The target is the bacillithiol system redox-active protein YtxJ from a Planctomycetota bacterium, possibly a single domain of it. Its binding site combined helical surface near the N-terminus with neighboring loops and short stretches of strand, and the binder was a 114-residue nanobody. All structures and effects on binding described here were inferred by computation, and none was observed experimentally.

Target sequence: MPRSRAAAKLRGMTTRRITTKHEYEASFQAPLFLLFKHSPTCPISARAFREYEIFAAAHADVPTAWVHVIDERPLARDASARTGVEHQSPQALLLAHGKAVWNASHDAISRTSLAAACGAQRS

Starting nanobody: QVQLVESGGGLVQAGGSLRLSCAASGSIDNFFAMGWYRQAPGKQRELVAAIYGFGLIAYADSVKGRFTLSRDNAKNTVYLQMNSLKPEDTAVYYCNVITGGSYWGQGTQVTVSS

Predicted starting complex, target first:
């Protein structure tokens, strides 16, 4: 039943939180990885995160995870240092072999902009 | 603690196929990623294929369409079916599981001749 697979995706099971350095490093090893920086108590971040969750549920072929910018602050800061992209929260980084090939912050983060960025890298 | 047992490496001619297996013991119910890396002489270890915790599979560009990663959840085992092998696929292949920590197998040599 195709509906059961779609239902599993729609439960938000595709938006895993990164909590360890090993999970973080694994994100940088992928050919393509969407890293989201999130502050759950910030309304601007929460709105962007809802867009990110909708995108992730619809796109089965782009691995993704998010980092809590307060609780995992060293990882969030390392992402900026490693990629050269100034830290923002909320922020989405599209990583190709560990290098940021696209980023967006705040209102620029939408299911449409995320889909366009990921599609451009696959073409 | 997670122990990984790899099998299936060997010598094969270009165009041939091999199937790697990696059986995990211990708890991996909540793994972040599980799959295969490889390291050729003089090169850094690189991701070949991985299953992420929600079943999403990523492949290195160089192996896409030729290699297939699959998982048998009942046996805690991942398989890498490697078809249309090329000499540049020659490397030591390592199974890896990320579940809190990072756990590695001892590696299995794959050598593709001519």
């Amino acid at each position: 039943m195709p509906r059961s697979r779609a239902a599993a995706k729609l439960r938000g099971m595709t938006t895993r939180r990164i909590t360890t350095k090993h999970e973080y490093e694994a994100s940088f090893q992928a050919p393509l990885f969407l890293l989201f920086k999130h502050s759950p108590t910030c309304p601007i971040s929460a709105r962007a995160f809802r867009e990110y969750e909708i995108f992730a549920a619809a796109h089965a072929d782009v691995p993704t995870a998010w980092v809590h910018v307060i609780d995992e602050r060293p990882l969030a800061r390392d992402a900026s240092a490693r990629t050269g992209v100034e830290h923002q929260s909320p922020q989405a980084l599209l990583l190709a072999h560990g290098k940021a090939v696209w980023n967006a912050s705040h209102d620029a983060i939408s299911r449409t902009s995320l889909a366009a960025a990921c599609g451009a890298q696959r073409s | 603690q997670v122990q990984l047992v790899e099998s299936g490496g060997g010598l094969v001619q270009a165009g041939g196929s091999l199937r790697l297996s990696c059986a995990a013991s211990g708890s991996i119910d909540n793994f972040f990623a599980m799959g295969w890396y490889r390291q050729a002489p003089g090169k850094q270890r690189e991701l070949v294929a991985a299953i992420y915790g929600f079943g999403l599979i990523a492949y290195a560009d160089s192996v896409k369409g030729r290699f297939t990663l699959s998982r048998d959840n009942a046996k805690n085992t991942v398989y890498l079916q490697m078809n249309s092998l090329k000499p540049e696929d020659t490397a030591v292949y390592y199974c890896n599981v990320i579940t809190g920590g990072s756990y590695w197998g001892q590696g299995t040599q794959v050598t593709v001749s001519s």

Numbering runs sequentially along each chain and follows no antibody scheme. In the starting model, the nanobody's CDR1 made backbone hydrogen bonds from N30 and F31 to target R16. CDR2 lay across the target's M13–T15 and A60–P63 segments, CDR3 met target T20, H22 and E23, and framework Y37 rested against target Q29.

The first candidate, Y52→L, replaced a CDR2 tyrosine that lay against target F33 and P63. Predicted affinity fell sharply, and the complex could no longer be modelled with confidence. Leucine is hydrophobic but lacks the flat ring and hydroxyl, so greasiness alone was probably not enough here.

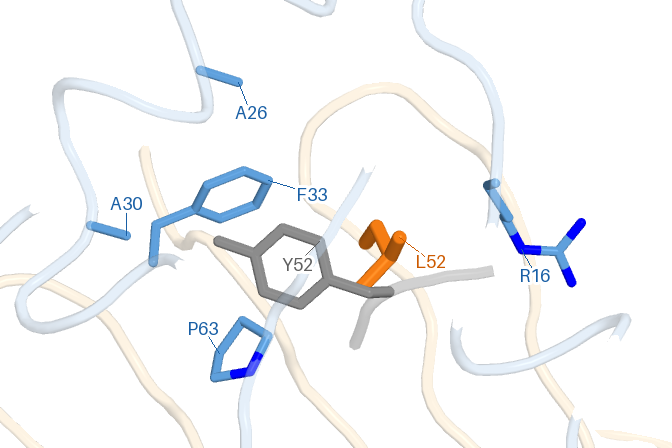
Y52→L near target A26, F33 and P63, with the old side chain in gray, the new one in orange and target residues in blue. Only one of the repeated predictions is pictured each time, with dashes for its possible hydrogen bonds; the description keeps to bonds found in a majority of the models.

S102→T added a methyl group to a CDR3 serine in contact with target H22. The candidate ranked worse. Threonine still met H22, and hydrogen bonds appeared from binder Y37 to target Q29 and from binder D61 to target H97, so the contacts did not explain the loss.

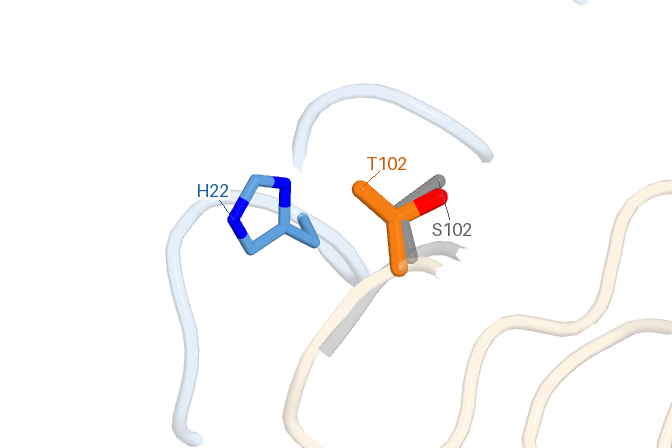
S102→T beside target H22.

F54→S + Y59→Q changed two CDR2 aromatics, of which F54 covered target M13, T14 and T15 while Y59 only grazed target P31. Computed binding went down. S54 held no lasting contact, Q59 remained marginal, and binder Y37 gained a hydrogen bond to target Q29. Losing the phenylalanine's contact surface may have mattered, but the two mutations could not be separated.

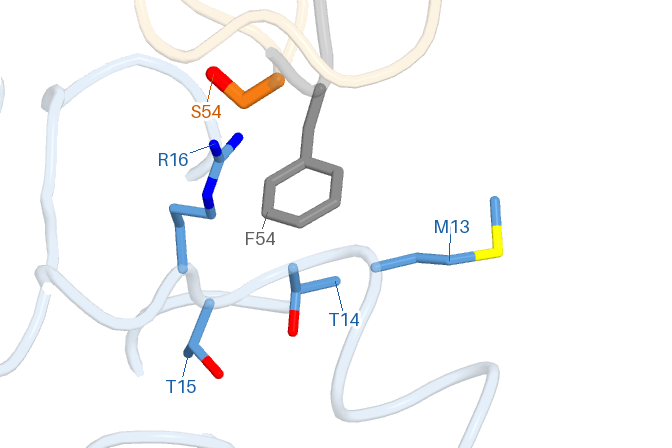
F54→S with target M13, T14, T15 and R16.

L56→R put a long, charged side chain where a CDR2 leucine had nestled against target A60, D61, V62 and P63. The calculation strongly disfavored it and found no reliable binding pose. Despite the nearby acidic D61, this largely nonpolar loop surface seemed unable to accommodate arginine's length or charge.

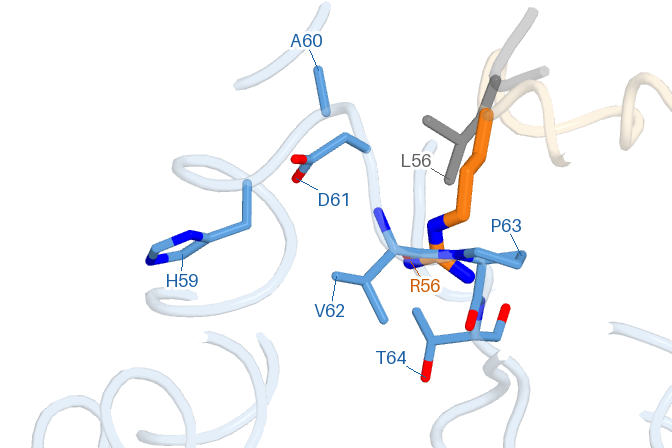
L56→R laid onto the earlier design's pose, next to target H59 through T64.

F54→R then changed only the phenylalanine lying over target M13–T15. Predicted affinity was essentially unchanged. The arginine reached a different patch, leaning on target A56 and hydrogen-bonding to the backbone of A56, H59 and V62. These polar contacts plausibly compensated for the lost ring, but the running best stayed as it was.

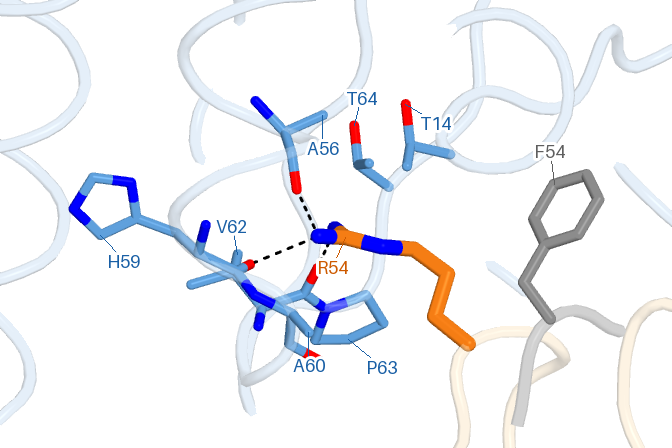
F54→R among target T14, A56, H59 and V62.

In CDR3, G100→A gave a methyl group to a glycine whose backbone hydrogen-bonded to target T20. It ranked about level with the running best and was not kept. Alanine only brushed T20 and H22 and no longer made that bond, which suggested the bond was not essential.

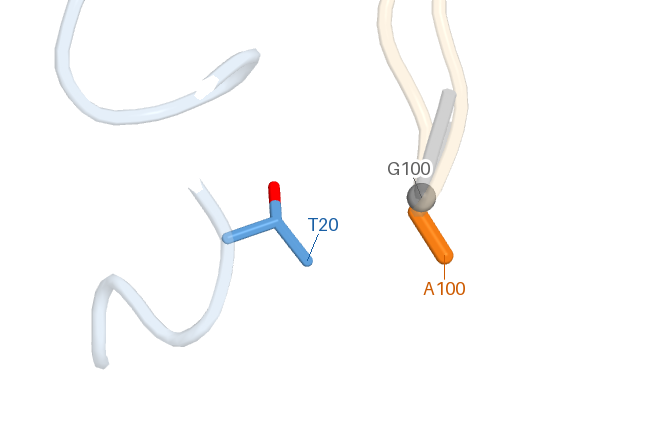
G100→A beside target T20.

Y52→K + I98→F altered both the tyrosine against target F33 and P63 and a CDR3 isoleucine against target H22 and E23. This candidate was expected to be a much weaker binder, and no trustworthy pose emerged. Given the leucine result, removing the tyrosine could have sufficed, leaving the effect of F98 unknown.

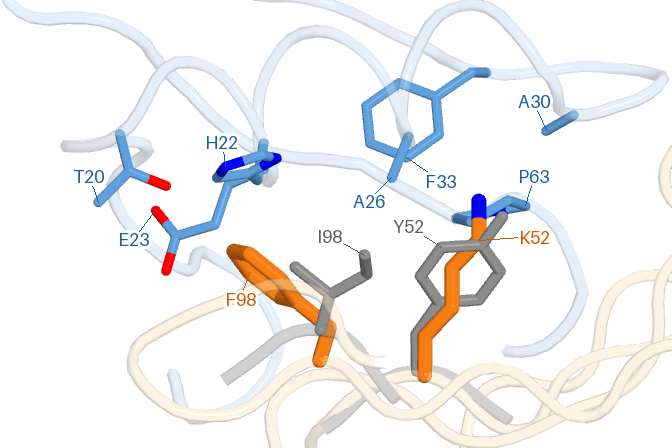
Y52→K + I98→F laid onto the earlier design's pose, with target H22, E23, F33 and P63.

T99→L changed a CDR3 threonine that had no persistent contact with the target. Computed binding went up, and the candidate became the running best, carrying L99 into those that followed. The leucine made no lasting target contact either, so any benefit was presumably indirect, perhaps through the shape of CDR3.

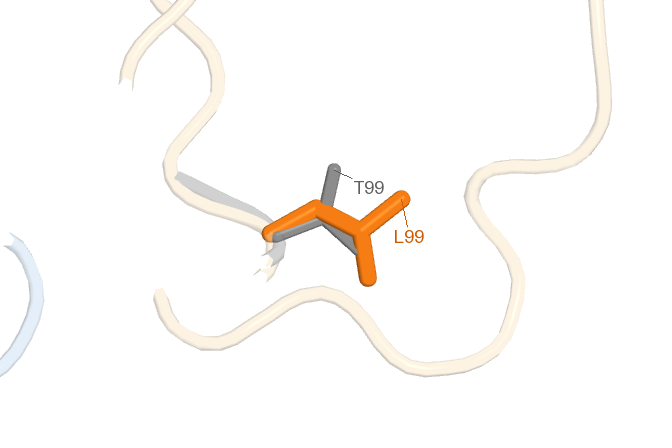
T99→L, with no target residue close enough to be drawn.

G100→S placed a small polar side chain on the glycine bonded to target T20. Predicted affinity decreased. The backbone hydrogen bond survived, so the contacts offered no clear cause.

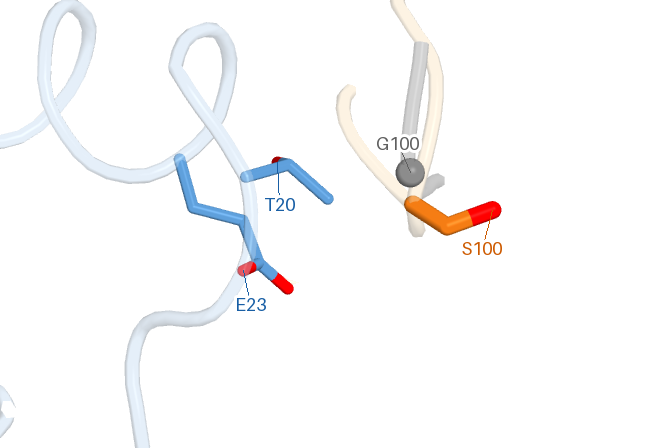
G100→S near target T20 and E23.

I57→F enlarged a CDR2 isoleucine that did not steadily engage the target. The candidate ranked far worse. The phenylalanine found no stable contact of its own, and the loss was unexplained at the interface, although the larger ring may have disturbed CDR2 as it was then composed.

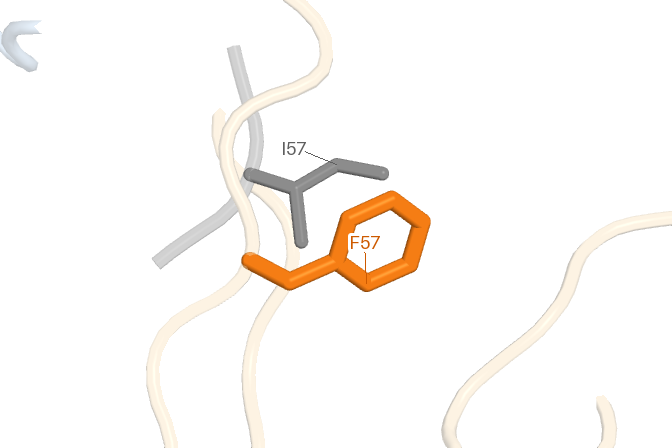
I57→F, with no target residue near enough to be shown.

G100→N introduced a short amide at the glycine that bonded to target T20. The calculation disfavored it. Asparagine lost steady contact with the target, but alanine had given up the same hydrogen bond without penalty, so that was unlikely to be the whole reason.

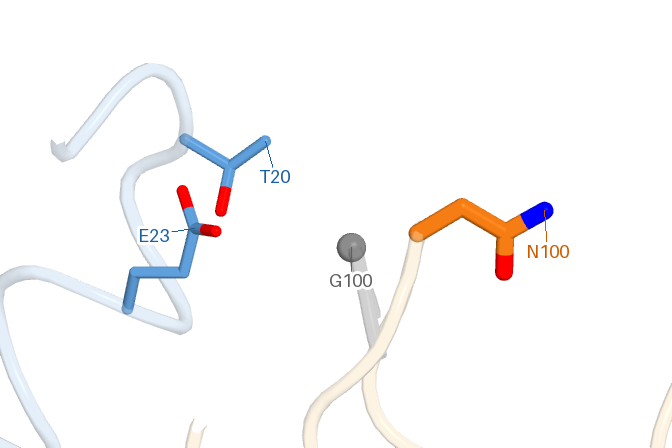
G100→N with target T20 and E23.

N30→E + G100→Q changed two residues that bound through their backbones, N30 to target R16 and G100 to target T20. Computed binding dropped steeply. Both hydrogen bonds persisted, and Q100 also rested against T20. Nothing in these contacts accounted for the drop, and neither mutation could be singled out.

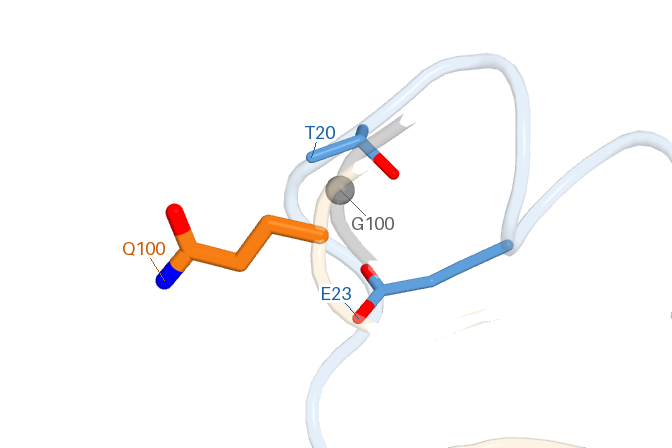
G100→Q next to target T20 and E23.

L56→Q exchanged the leucine on target A60–P63 for a neutral polar residue. Predicted affinity increased, and this became the running best, now holding Q56 and L99. Glutamine kept the contacts with V62 and P63 but let go of A60 and D61. Shorter than arginine and uncharged, it may have covered the nonpolar surface while offering an amide better suited than leucine to the polar surroundings.

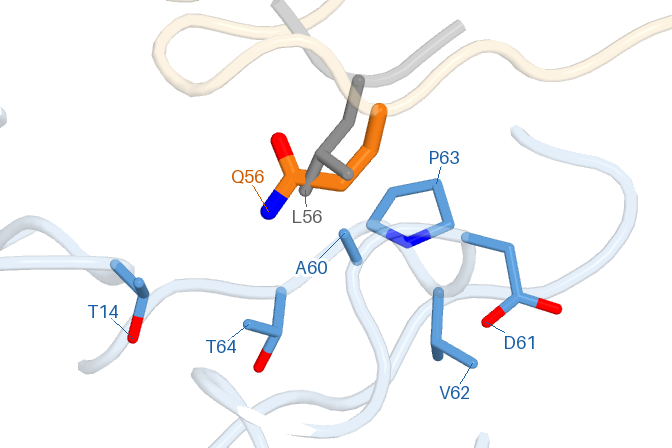
L56→Q with target T14 and A60 through T64.

I98→N made the isoleucine against target H22 and E23 polar. The candidate was expected to be a far weaker binder, and its placement on the target became uncertain. The branched hydrocarbon had probably supplied a snug fit against those helical side chains that asparagine could not reproduce.

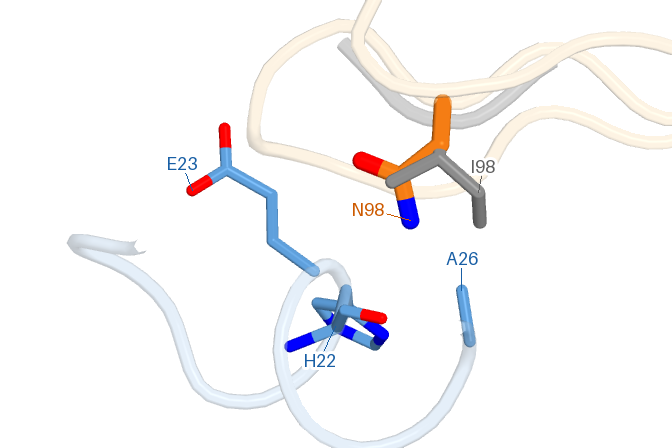
I98→N laid onto the earlier design's pose, beside target H22, E23 and A26.

G100→R set a long basic side chain on the glycine bonded to target T20. Computed binding hardly moved, and the mutation was not carried forward. Arginine kept the backbone bond, lay against T20 and added a hydrogen bond to target T19. The position evidently had room for a large residue, but the added contacts brought no net predicted gain.

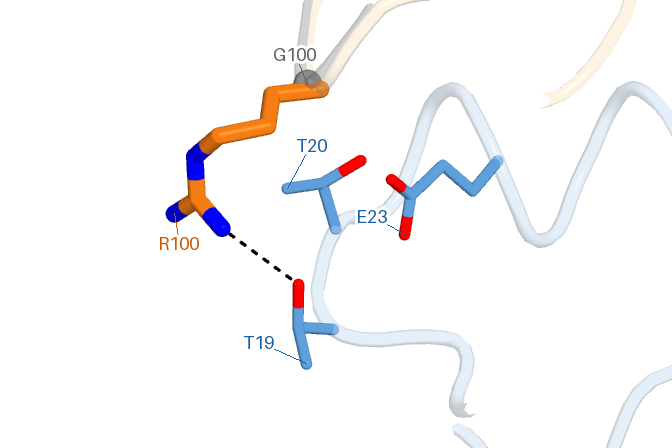
G100→R with target T19, T20 and E23.

G55→E + S102→Q changed a CDR2 glycine with no lasting target contact and the serine against target H22. It ranked below the running best. E55 came only fleetingly near target R5, K9 and A60, while Q102 stayed on H22. Reduced loop flexibility or extra bulk at 102 could each have been responsible.

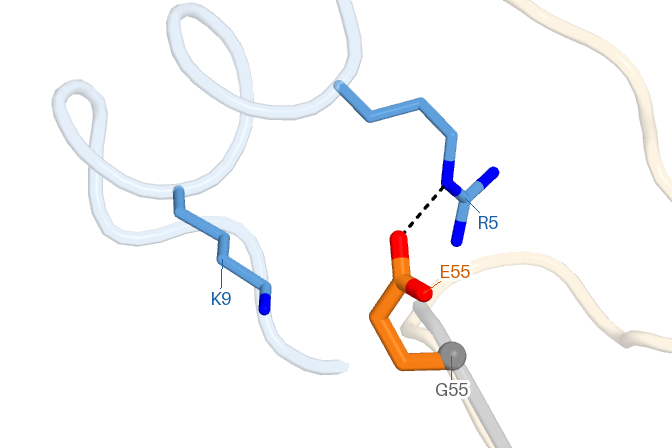
G55→E near target R5 and K9.

F32→G + I98→L removed a CDR1 ring that contacted target R16, I18, E23, A26 and A65, and reshaped the isoleucine on target H22 and E23. Predicted affinity decreased greatly, with no dependable model of the complex. Stripping away so broad a contact was a likely cause, although the leucine may have contributed.

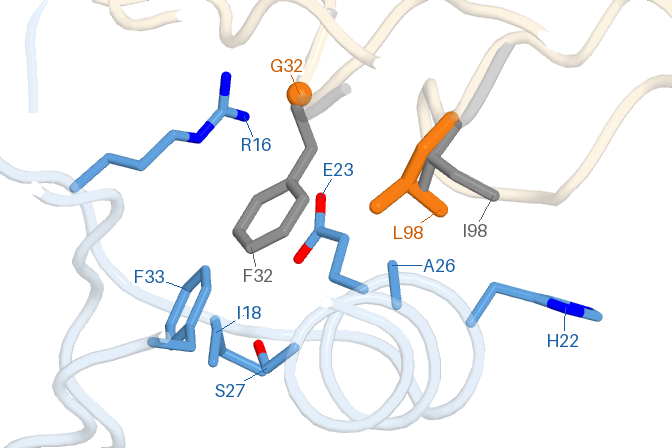
F32→G + I98→L laid onto the earlier design's pose, with target R16, I18, H22, E23 and A26.

F54→G + I57→F removed one CDR2 ring and added another. In the running best, F54 lay against target K9 and M13–R16, while I57 had no steady partner. The calculation favored the pair, which became the running best. G54 only skimmed target M13, T14 and R16, but the backbone of F57 hydrogen-bonded to that of target A60. Binder L47 also settled against target Q29, and binder Y52 gained a hydrogen bond to the backbone of target A26.

Since I57→F alone had ranked far worse while F54 and L56 were present, its effect apparently depended on its neighbors. Glycine at 54, perhaps helped by Q56, may have let CDR2 reseat, but neither mutation in the pair could be credited alone.

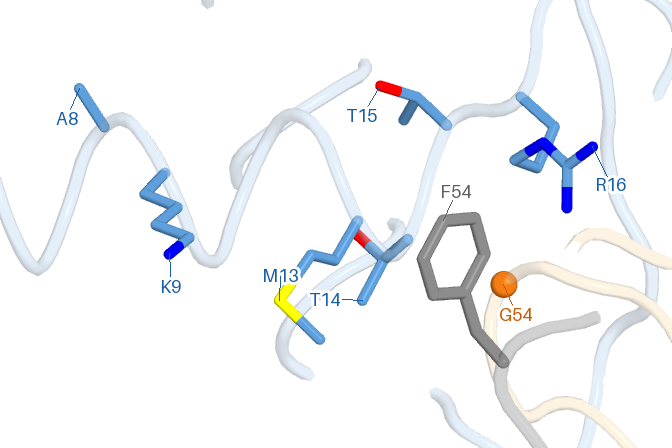
F54→G with target K9, M13, T14, T15 and R16.

That candidate was the best overall, combining F54→G + L56→Q + I57→F + T99→L. It ranked far better than the start and had a confidently predicted interface, in which Q56 also hydrogen-bonded to the backbone of target T14 and again touched target A60.

Final nanobody: QVQLVESGGGLVQAGGSLRLSCAASGSIDNFFAMGWYRQAPGKQRELVAAIYGGGQFAYADSVKGRFTLSRDNAKNTVYLQMNSLKPEDTAVYYCNVILGGSYWGQGTQVTVSS

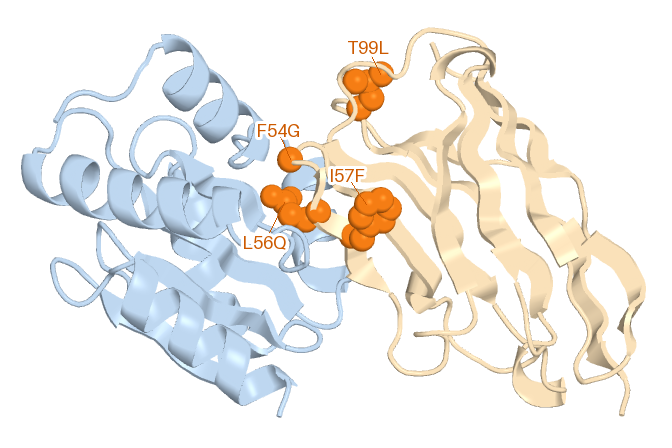
The whole final complex, with the target in pale blue, the binder in pale orange and the side chains that differ from the start as orange spheres.

The predictions favored keeping three anchors on the binder: tyrosine at 52 against target F33 and P63, isoleucine at 98 against target H22 and E23, and phenylalanine at 32 across target R16, I18, E23 and A65. Every candidate that altered one of them lost its reliable pose, although F32 was only changed alongside I98. Around them lay backbone hydrogen bonds from binder N30 and F31 to target R16, and framework contacts from Y37 and L47 to target Q29.

Along the target's A60–P63 loop, the calculation preferred neutral glutamine at binder position 56 and strongly disfavored arginine. It favored phenylalanine at 57 only in the company of G54 and Q56. In CDR3 it preferred leucine at 99 and small serine at 102, and nothing tried at 100 improved on glycine, with alanine and arginine tolerated but serine and asparagine best avoided.